The nanobody covered a patch of a bacterial DUF3088 domain-containing protein made up of a short helix, the loops on either side of it and parts of the neighboring strands. All structures here were modelled, and every effect on binding was a computed judgment of the predicted interface, with nothing measured.

Target sequence: MRDTLYVLRPGFSDKGAVWFCPYSAQVIGLLTYYPRLRETLDVVELDFMKPRYPVATLLGEDHQSLPVLVLGAGSPSSAKDVHVEEAGGVRYVSKTIEILRYLAATRGLPAPH

Starting nanobody: QVQLQESGGGLVQPGGSLRLSCAASGSTSGIYAMGWYRQAPGKQRELVAAIATNGRAVYADSVKGRFTISRDNAKNTVYLQMNSLKPEDTAVYYCTAYDLSTPRMYWGQGTQVTVSS

Residues were numbered sequentially along each chain, without an antibody numbering scheme. At the outset, the binder's framework and CDR loops surrounded target Tyr53, while CDR1 and CDR2 met the helix around target Thr57 and Leu58. CDR3 reached across to target Met1, Tyr6, Asp42 and Val44. Each round edited the baseline, meaning the best design so far, and was compared with it.

Round 1 introduced T102K in CDR3, which ranked higher and became the baseline. Like the threonine before it, binder Lys102 only grazed target Asp42. A positive charge near that acid may have helped, but the contacts themselves did not explain the gain.

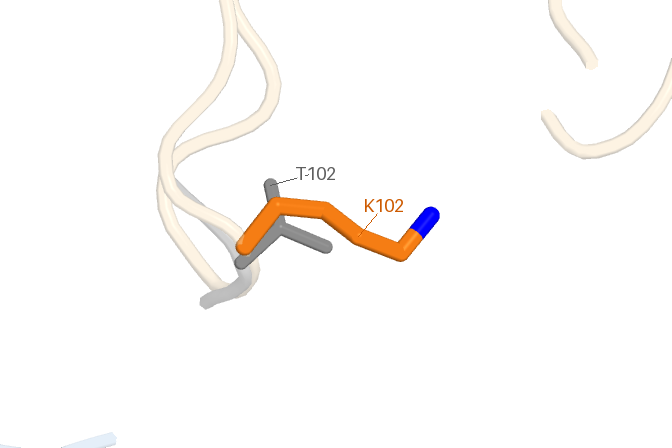
T102K, with the old side chain gray and the new one orange; target residues, blue in these close-ups, were too distant to be drawn here. Each close-up shows one of several predicted models, with close polar atoms joined by dashes; some don't hold up in repeat predictions, and the text doesn't count them.

In round 2, R56G in CDR2 was predicted to weaken binding greatly. Binder Arg56 had hydrogen-bonded to the backbone of target Thr57 and Leu58 and lain against Thr57 and Gly60. Glycine kept no stable contact. Backbone carbonyls are often exposed where a helix ends, and arginine's long reach and hydrogen-bond donors probably suited that spot.

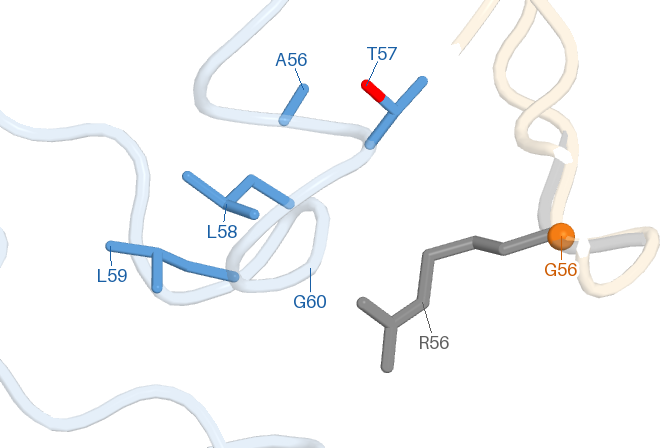
R56G beside the target stretch from Ala56 to Gly60.

Round 3 tried A33S in CDR1, and the design ranked lower. Binder Ala33 had rested against target Tyr53 and bonded to it through its own backbone. Serine kept both interactions and added a side-chain hydrogen bond, but Tyr53 lost its bond to binder Thr96 and its contact with binder Tyr98. The new hydroxyl seemed to compete with existing partners.

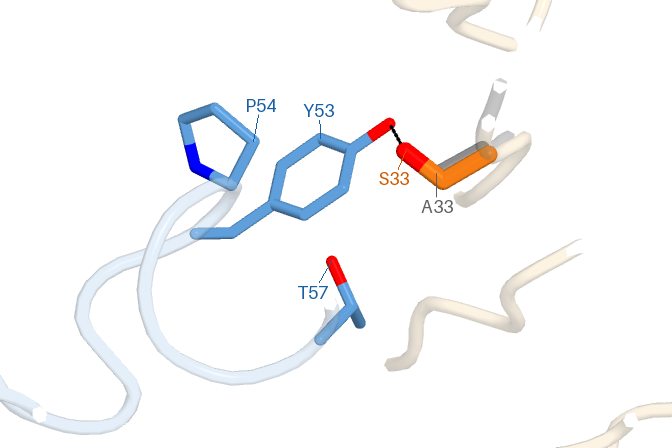
A33S with target Tyr53, Pro54 and Thr57.

V58W, the CDR2 edit of round 4, ranked far lower. Binder Val58 had nestled among target Pro51, Ala56, Thr57 and Glu61. With tryptophan the binder could not be placed reliably, possibly because the indole was too large for that space.

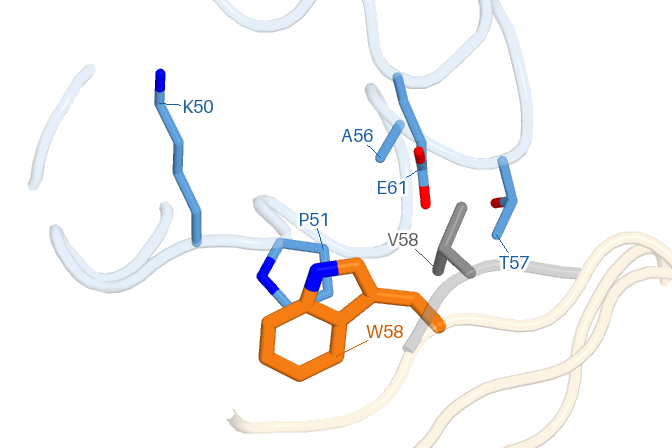
V58W with target Lys50, Pro51, Ala56, Thr57 and Glu61.

Round 5 made I51P in CDR2, and predicted binding weakened sharply. Binder Ile51 had only brushed target Thr57, yet the variant had no dependable docked position. Proline restricts the backbone and removes an amide hydrogen, so it may have distorted the strand leading into the loop.

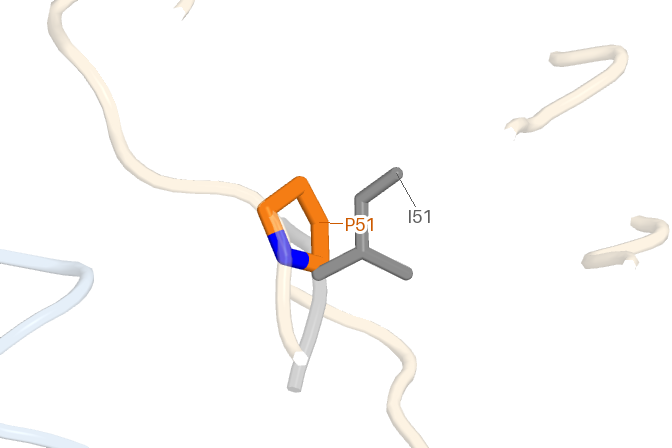
I51P, with no target residue near enough to be drawn.

L100R in CDR3 was predicted to strengthen binding in round 6 and was carried forward. Binder Leu100 had touched target Met1 and Leu58. Arginine kept both and extended to target Val90, although binder Tyr98 lost contact with target Tyr53. No salt bridge appeared, so the benefit may have come from the long side chain lying along a nonpolar surface.

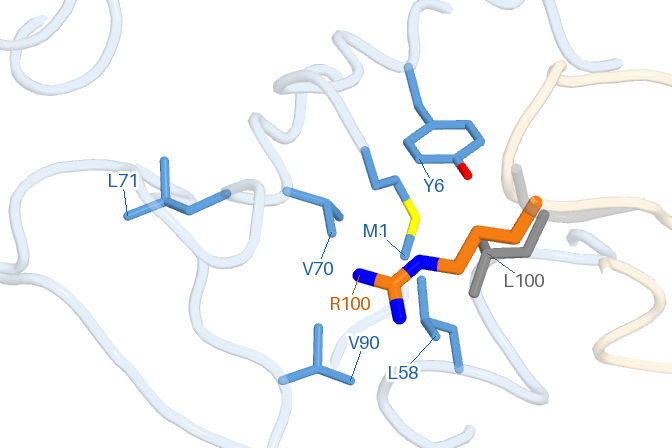
L100R with target Met1, Tyr6, Leu58, Val70, Leu71 and Val90.

With Y98S in CDR3, round 7 ranked far below the baseline. Binder Tyr98 had hydrogen-bonded to target Tyr6 and leaned on target Pro54. The serine variant gave no trustworthy complex, suggesting that a hydroxyl on a short side chain could not stand in for the ring.

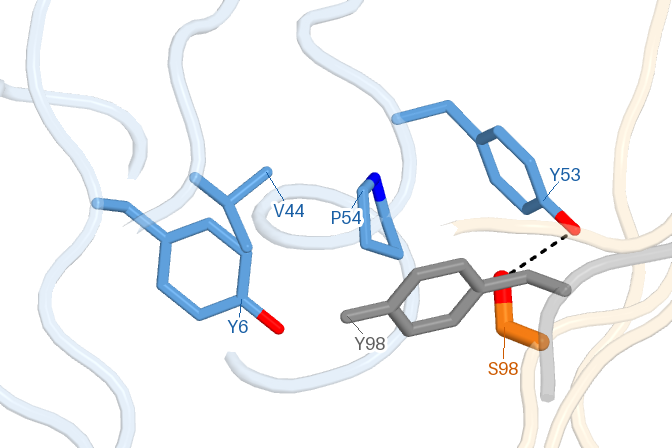
Y98S with target Tyr6, Val44, Tyr53 and Pro54.

Round 8 tested R100N, which was predicted to weaken binding. The binder's shorter, polar asparagine lost target Val90 and only skimmed Met1 and Leu58, a likely cause of the drop. Elsewhere, binder Tyr98 regained target Tyr53, while binder Val58 lost target Thr57.

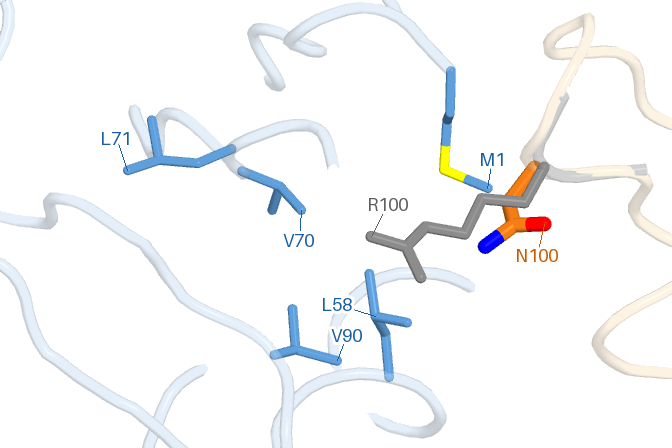
R100N with target Met1, Leu58, Val70, Leu71 and Val90.

Round 9 combined Y32Q/R100G, in CDR1 and CDR3, and ranked about level, leaving the baseline in place. Binder Tyr32 had bonded to the backbone of target Thr57 and touched Thr57 and Leu58; glutamine kept only Leu58. Binder Gly100 had just fleeting contact with target Met1 and Thr4, while binder Ala52 settled against Thr57. The contacts did not explain why these losses cost so little, and one edit may have offset the other.

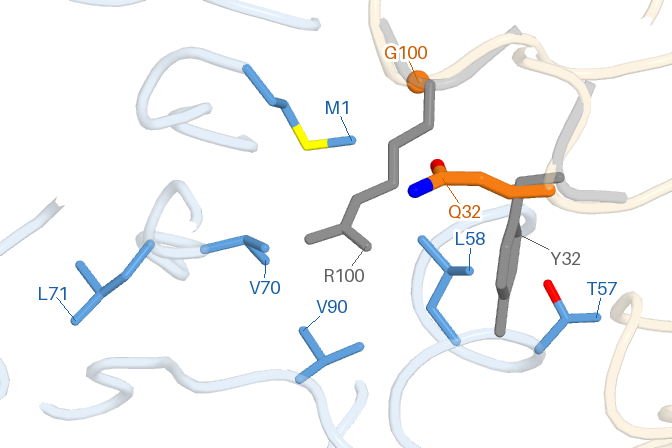
Y32Q/R100G with target Met1, Thr57, Leu58, Val70, Leu71 and Val90.

V58N ranked lower in round 10. The binder's asparagine still touched target Pro51, Ala56 and Glu61, and added hydrogen bonds to Glu61 and to Thr57, including its backbone. However, valine's nonpolar contact with Thr57 went, as did the bond from binder Thr96 to target Tyr53. The new bonds may not have repaid the cost of taking an amide out of water.

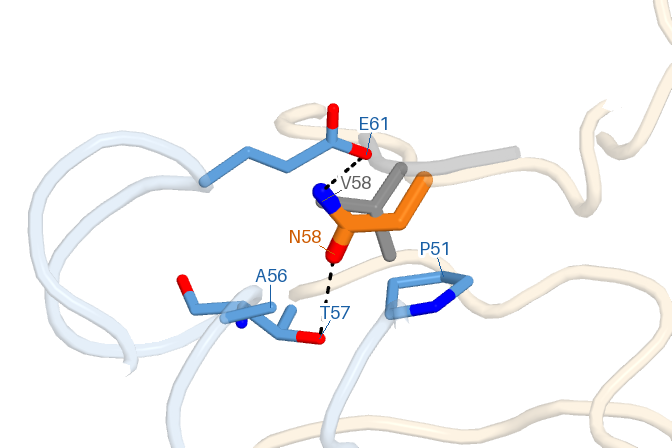
V58N with target Pro51, Ala56, Thr57 and Glu61.

In round 11, the pair R56A/Y98F was predicted to weaken binding. Binder Ala56 lost arginine's backbone bonds and only grazed target Thr57. Binder Phe98 gave up the hydrogen bond to target Tyr6 but lay against Tyr53 and Pro54. Round 2 made the missing arginine the likelier cause, though the edits were not separated.

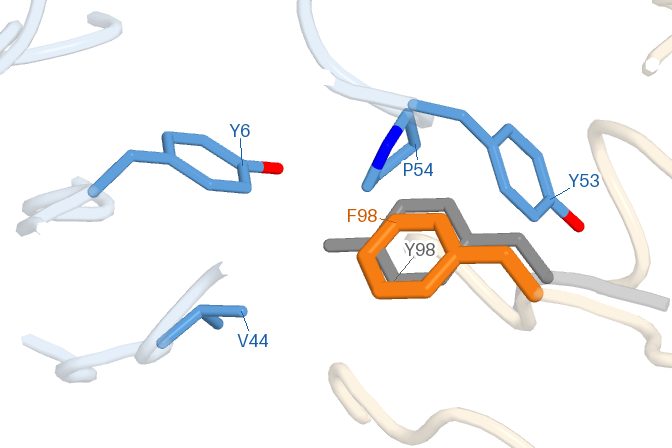
The Y98F edit with target Tyr6, Val44, Tyr53 and Pro54.

R100V, in round 12, ranked far lower. Binder Val100 still touched target Met1 and Leu58 but fell short of Val90. That alone could not explain so large a drop, since leucine had made the same contacts and glycine had been tolerated alongside Y32Q. Valine's branching next to the backbone may have suited the loop poorly.

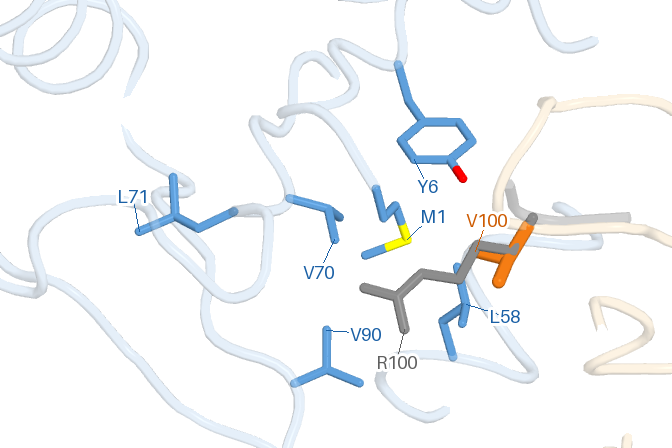
R100V with target Met1, Tyr6, Leu58, Val70, Leu71 and Val90.

Round 13 paired A52R/V58I in CDR2, with a large predicted weakening of binding. Binder Ala52 had sat at the fringe of target Thr57, whereas arginine bonded to the backbone of target Leu58. Binder Ile58 kept valine's partners except target Ala56. Meanwhile binder Arg56 lost its hold on Thr57, and binder Ala33 no longer nestled against target Tyr53. Crowding was plausible, but neither edit could be singled out.

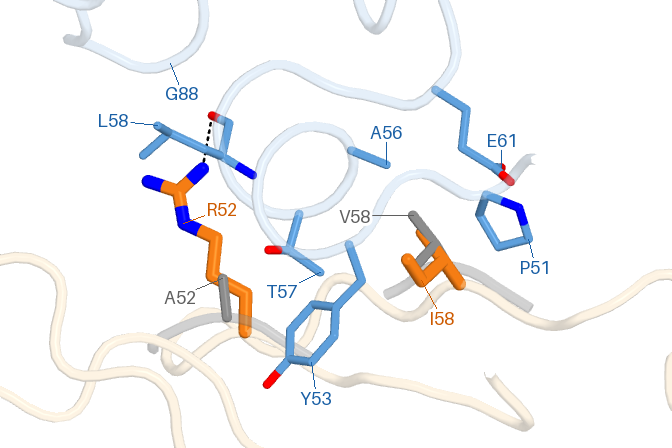
A52R/V58I with target Pro51, Tyr53, Ala56, Thr57, Leu58, Glu61 and Gly88.

Y32H/Y98F ranked higher in round 14, and both edits entered the baseline. Binder His32 kept tyrosine's contacts with target Thr57 and Leu58, but hydrogen-bonded to the Thr57 side chain instead of its backbone. Binder Phe98 traded the hydrogen bond to target Tyr6 for ring contacts with Tyr6, Tyr53 and Pro54. The credit could not be divided, but the tyrosine hydroxyl at 98 appeared dispensable.

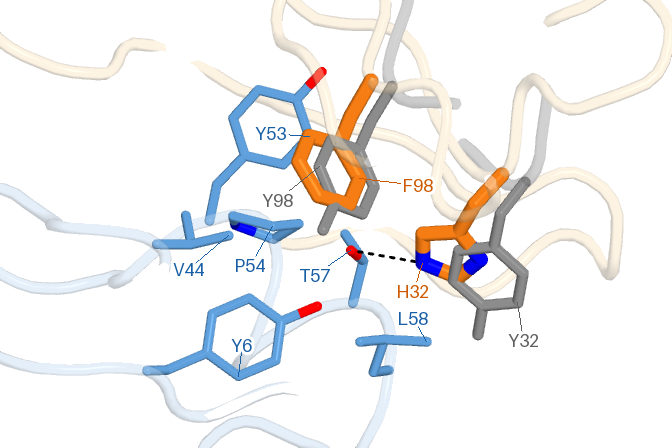
Y32H/Y98F with target Tyr6, Val44, Tyr53, Pro54, Thr57 and Leu58.

Round 15 brought I51L, which left predicted binding essentially unchanged and was not kept. Binder Leu51 lost isoleucine's marginal touch on target Thr57. Together with the proline result, this suggested that the position mainly supported the nanobody's own structure.

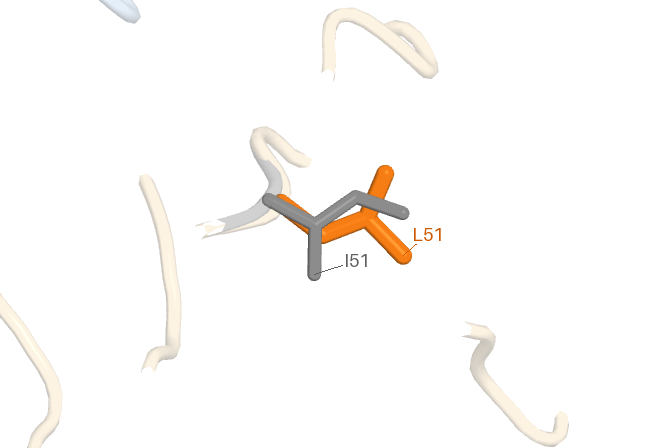
I51L, with no target residue within drawing range.

In round 16, F98L was predicted to weaken binding severely. Binder Phe98 had fitted among target Tyr6, Tyr53 and Pro54, and with leucine the complex became too uncertain to interpret. Being hydrophobic was apparently not enough: tyrosines and prolines pair well with a flat aromatic face, which both leucine and serine lack.

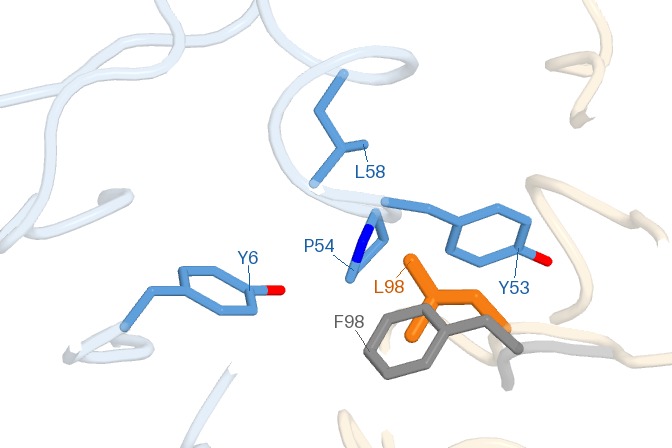
F98L with target Tyr6, Tyr53, Pro54 and Leu58.

Round 17 placed P103L in CDR3 and ranked below the baseline. Binder Pro103 had rested on target Asp42 and Val44; leucine kept Asp42 but exchanged Val44 for Thr4. Binder Thr96 lost its bond to target Tyr53. Framework Arg45 of the binder lost a salt bridge to target Asp47, along with its unfavorable closeness to target Arg9. Such distant changes suggested that proline had helped set the loop's shape and the binder's seating.

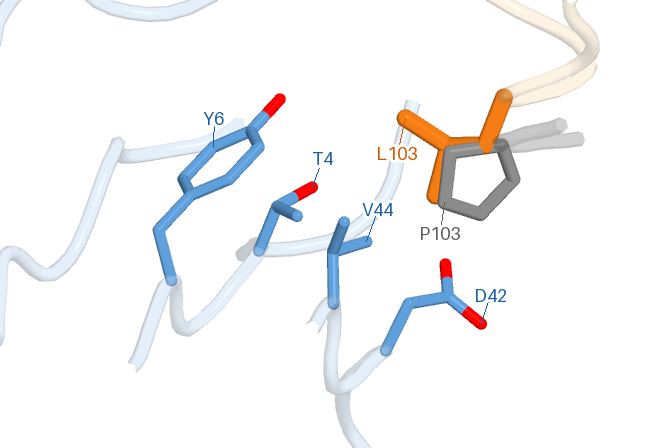
P103L with target Thr4, Tyr6, Asp42 and Val44.

V58R/Y59A in CDR2 ranked far lower in round 18. It replaced the binder's snug Val58 and its Tyr59, which had lightly touched target Pro51 and Glu61, and no reliable binding arrangement emerged. A long, charged residue at 58 may have fitted badly despite nearby Glu61, but the lost tyrosine could also have contributed.

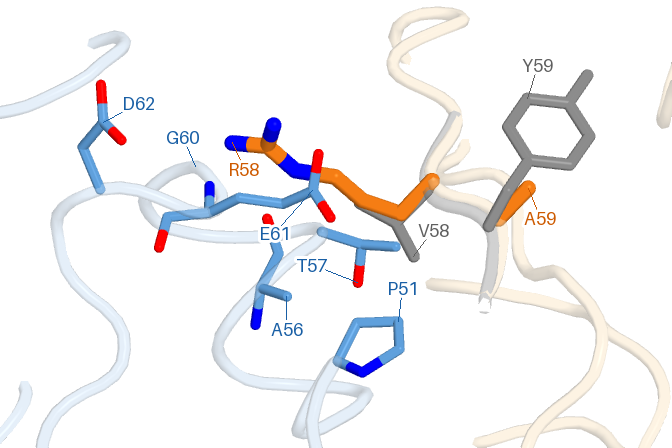
V58R/Y59A laid onto the earlier design's pose, with target Pro51, Ala56, Thr57, Gly60, Glu61 and Asp62.

A52L was predicted to weaken binding in round 19. Binder Leu52 pressed more fully against target Thr57, and new hydrogen bonds joined binder Gln44 to the backbone of target Ser13 and the backbone of binder Phe98 to target Tyr53. But binder Arg56 lost its contacts with target Thr57 and Gly60 and its bond to the Leu58 backbone. As in round 13, a larger residue at 52 seemed to displace a more valuable neighbor.

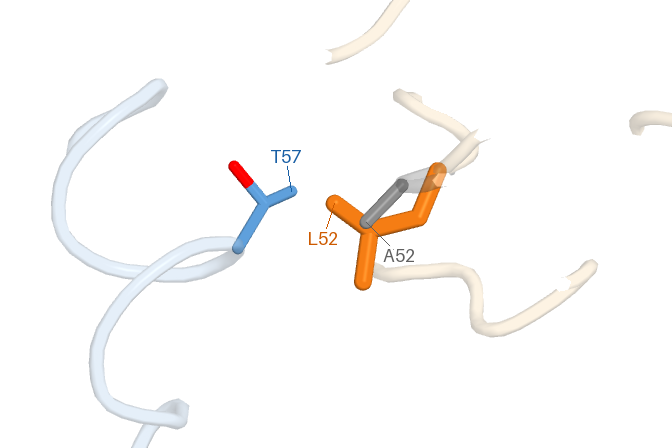
A52L beside target Thr57.

The best design overall came from round 14. It carried Y32H/Y98F/L100R/T102K, had a confidently modelled interface and ranked far higher than the start.

Final nanobody: QVQLQESGGGLVQPGGSLRLSCAASGSTSGIHAMGWYRQAPGKQRELVAAIATNGRAVYADSVKGRFTISRDNAKNTVYLQMNSLKPEDTAVYYCTAFDRSKPRMYWGQGTQVTVSS

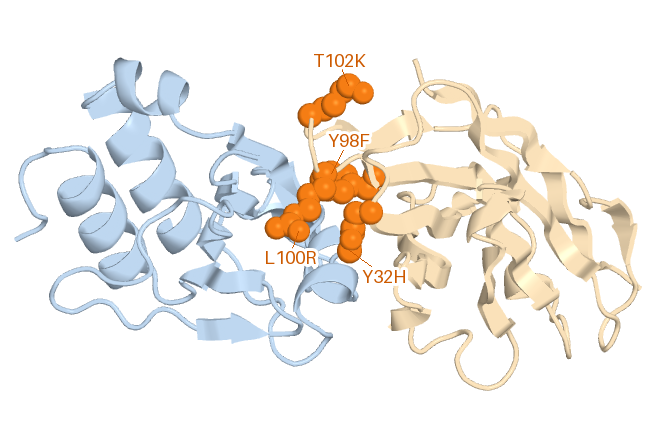
The final complex, with the target pale blue, the binder pale orange and the side chains that differed from the start as orange spheres.

The predictions favored a binder that enclosed target Tyr53 with Ala33, Tyr37, Leu47, Ala50 and Met105 and hydrogen-bonded to it through Thr96. They favored an aromatic ring at binder position 98, among target Tyr6, Tyr53 and Pro54. Along the target helix, the preferred binder residues were arginine at 56 for the backbone of Thr57 and Leu58, a compact valine at 58 and a small alanine at 52. Histidine at 32 served well alongside Phe98. In the rest of CDR3, the predictions favored arginine at 100 against target Met1 and Leu58, with lysine at 102 and proline at 103 near target Asp42.

The edits to avoid, by these predictions, were removing the ring at 98 or the arginine at 56, enlarging 52, and putting a bulky or polar residue at 58, proline at 51, or valine or asparagine at 100. Extra hydrogen bonds at 33 and 58 did not pay off, and in both cases an existing bond to target Tyr53 was lost.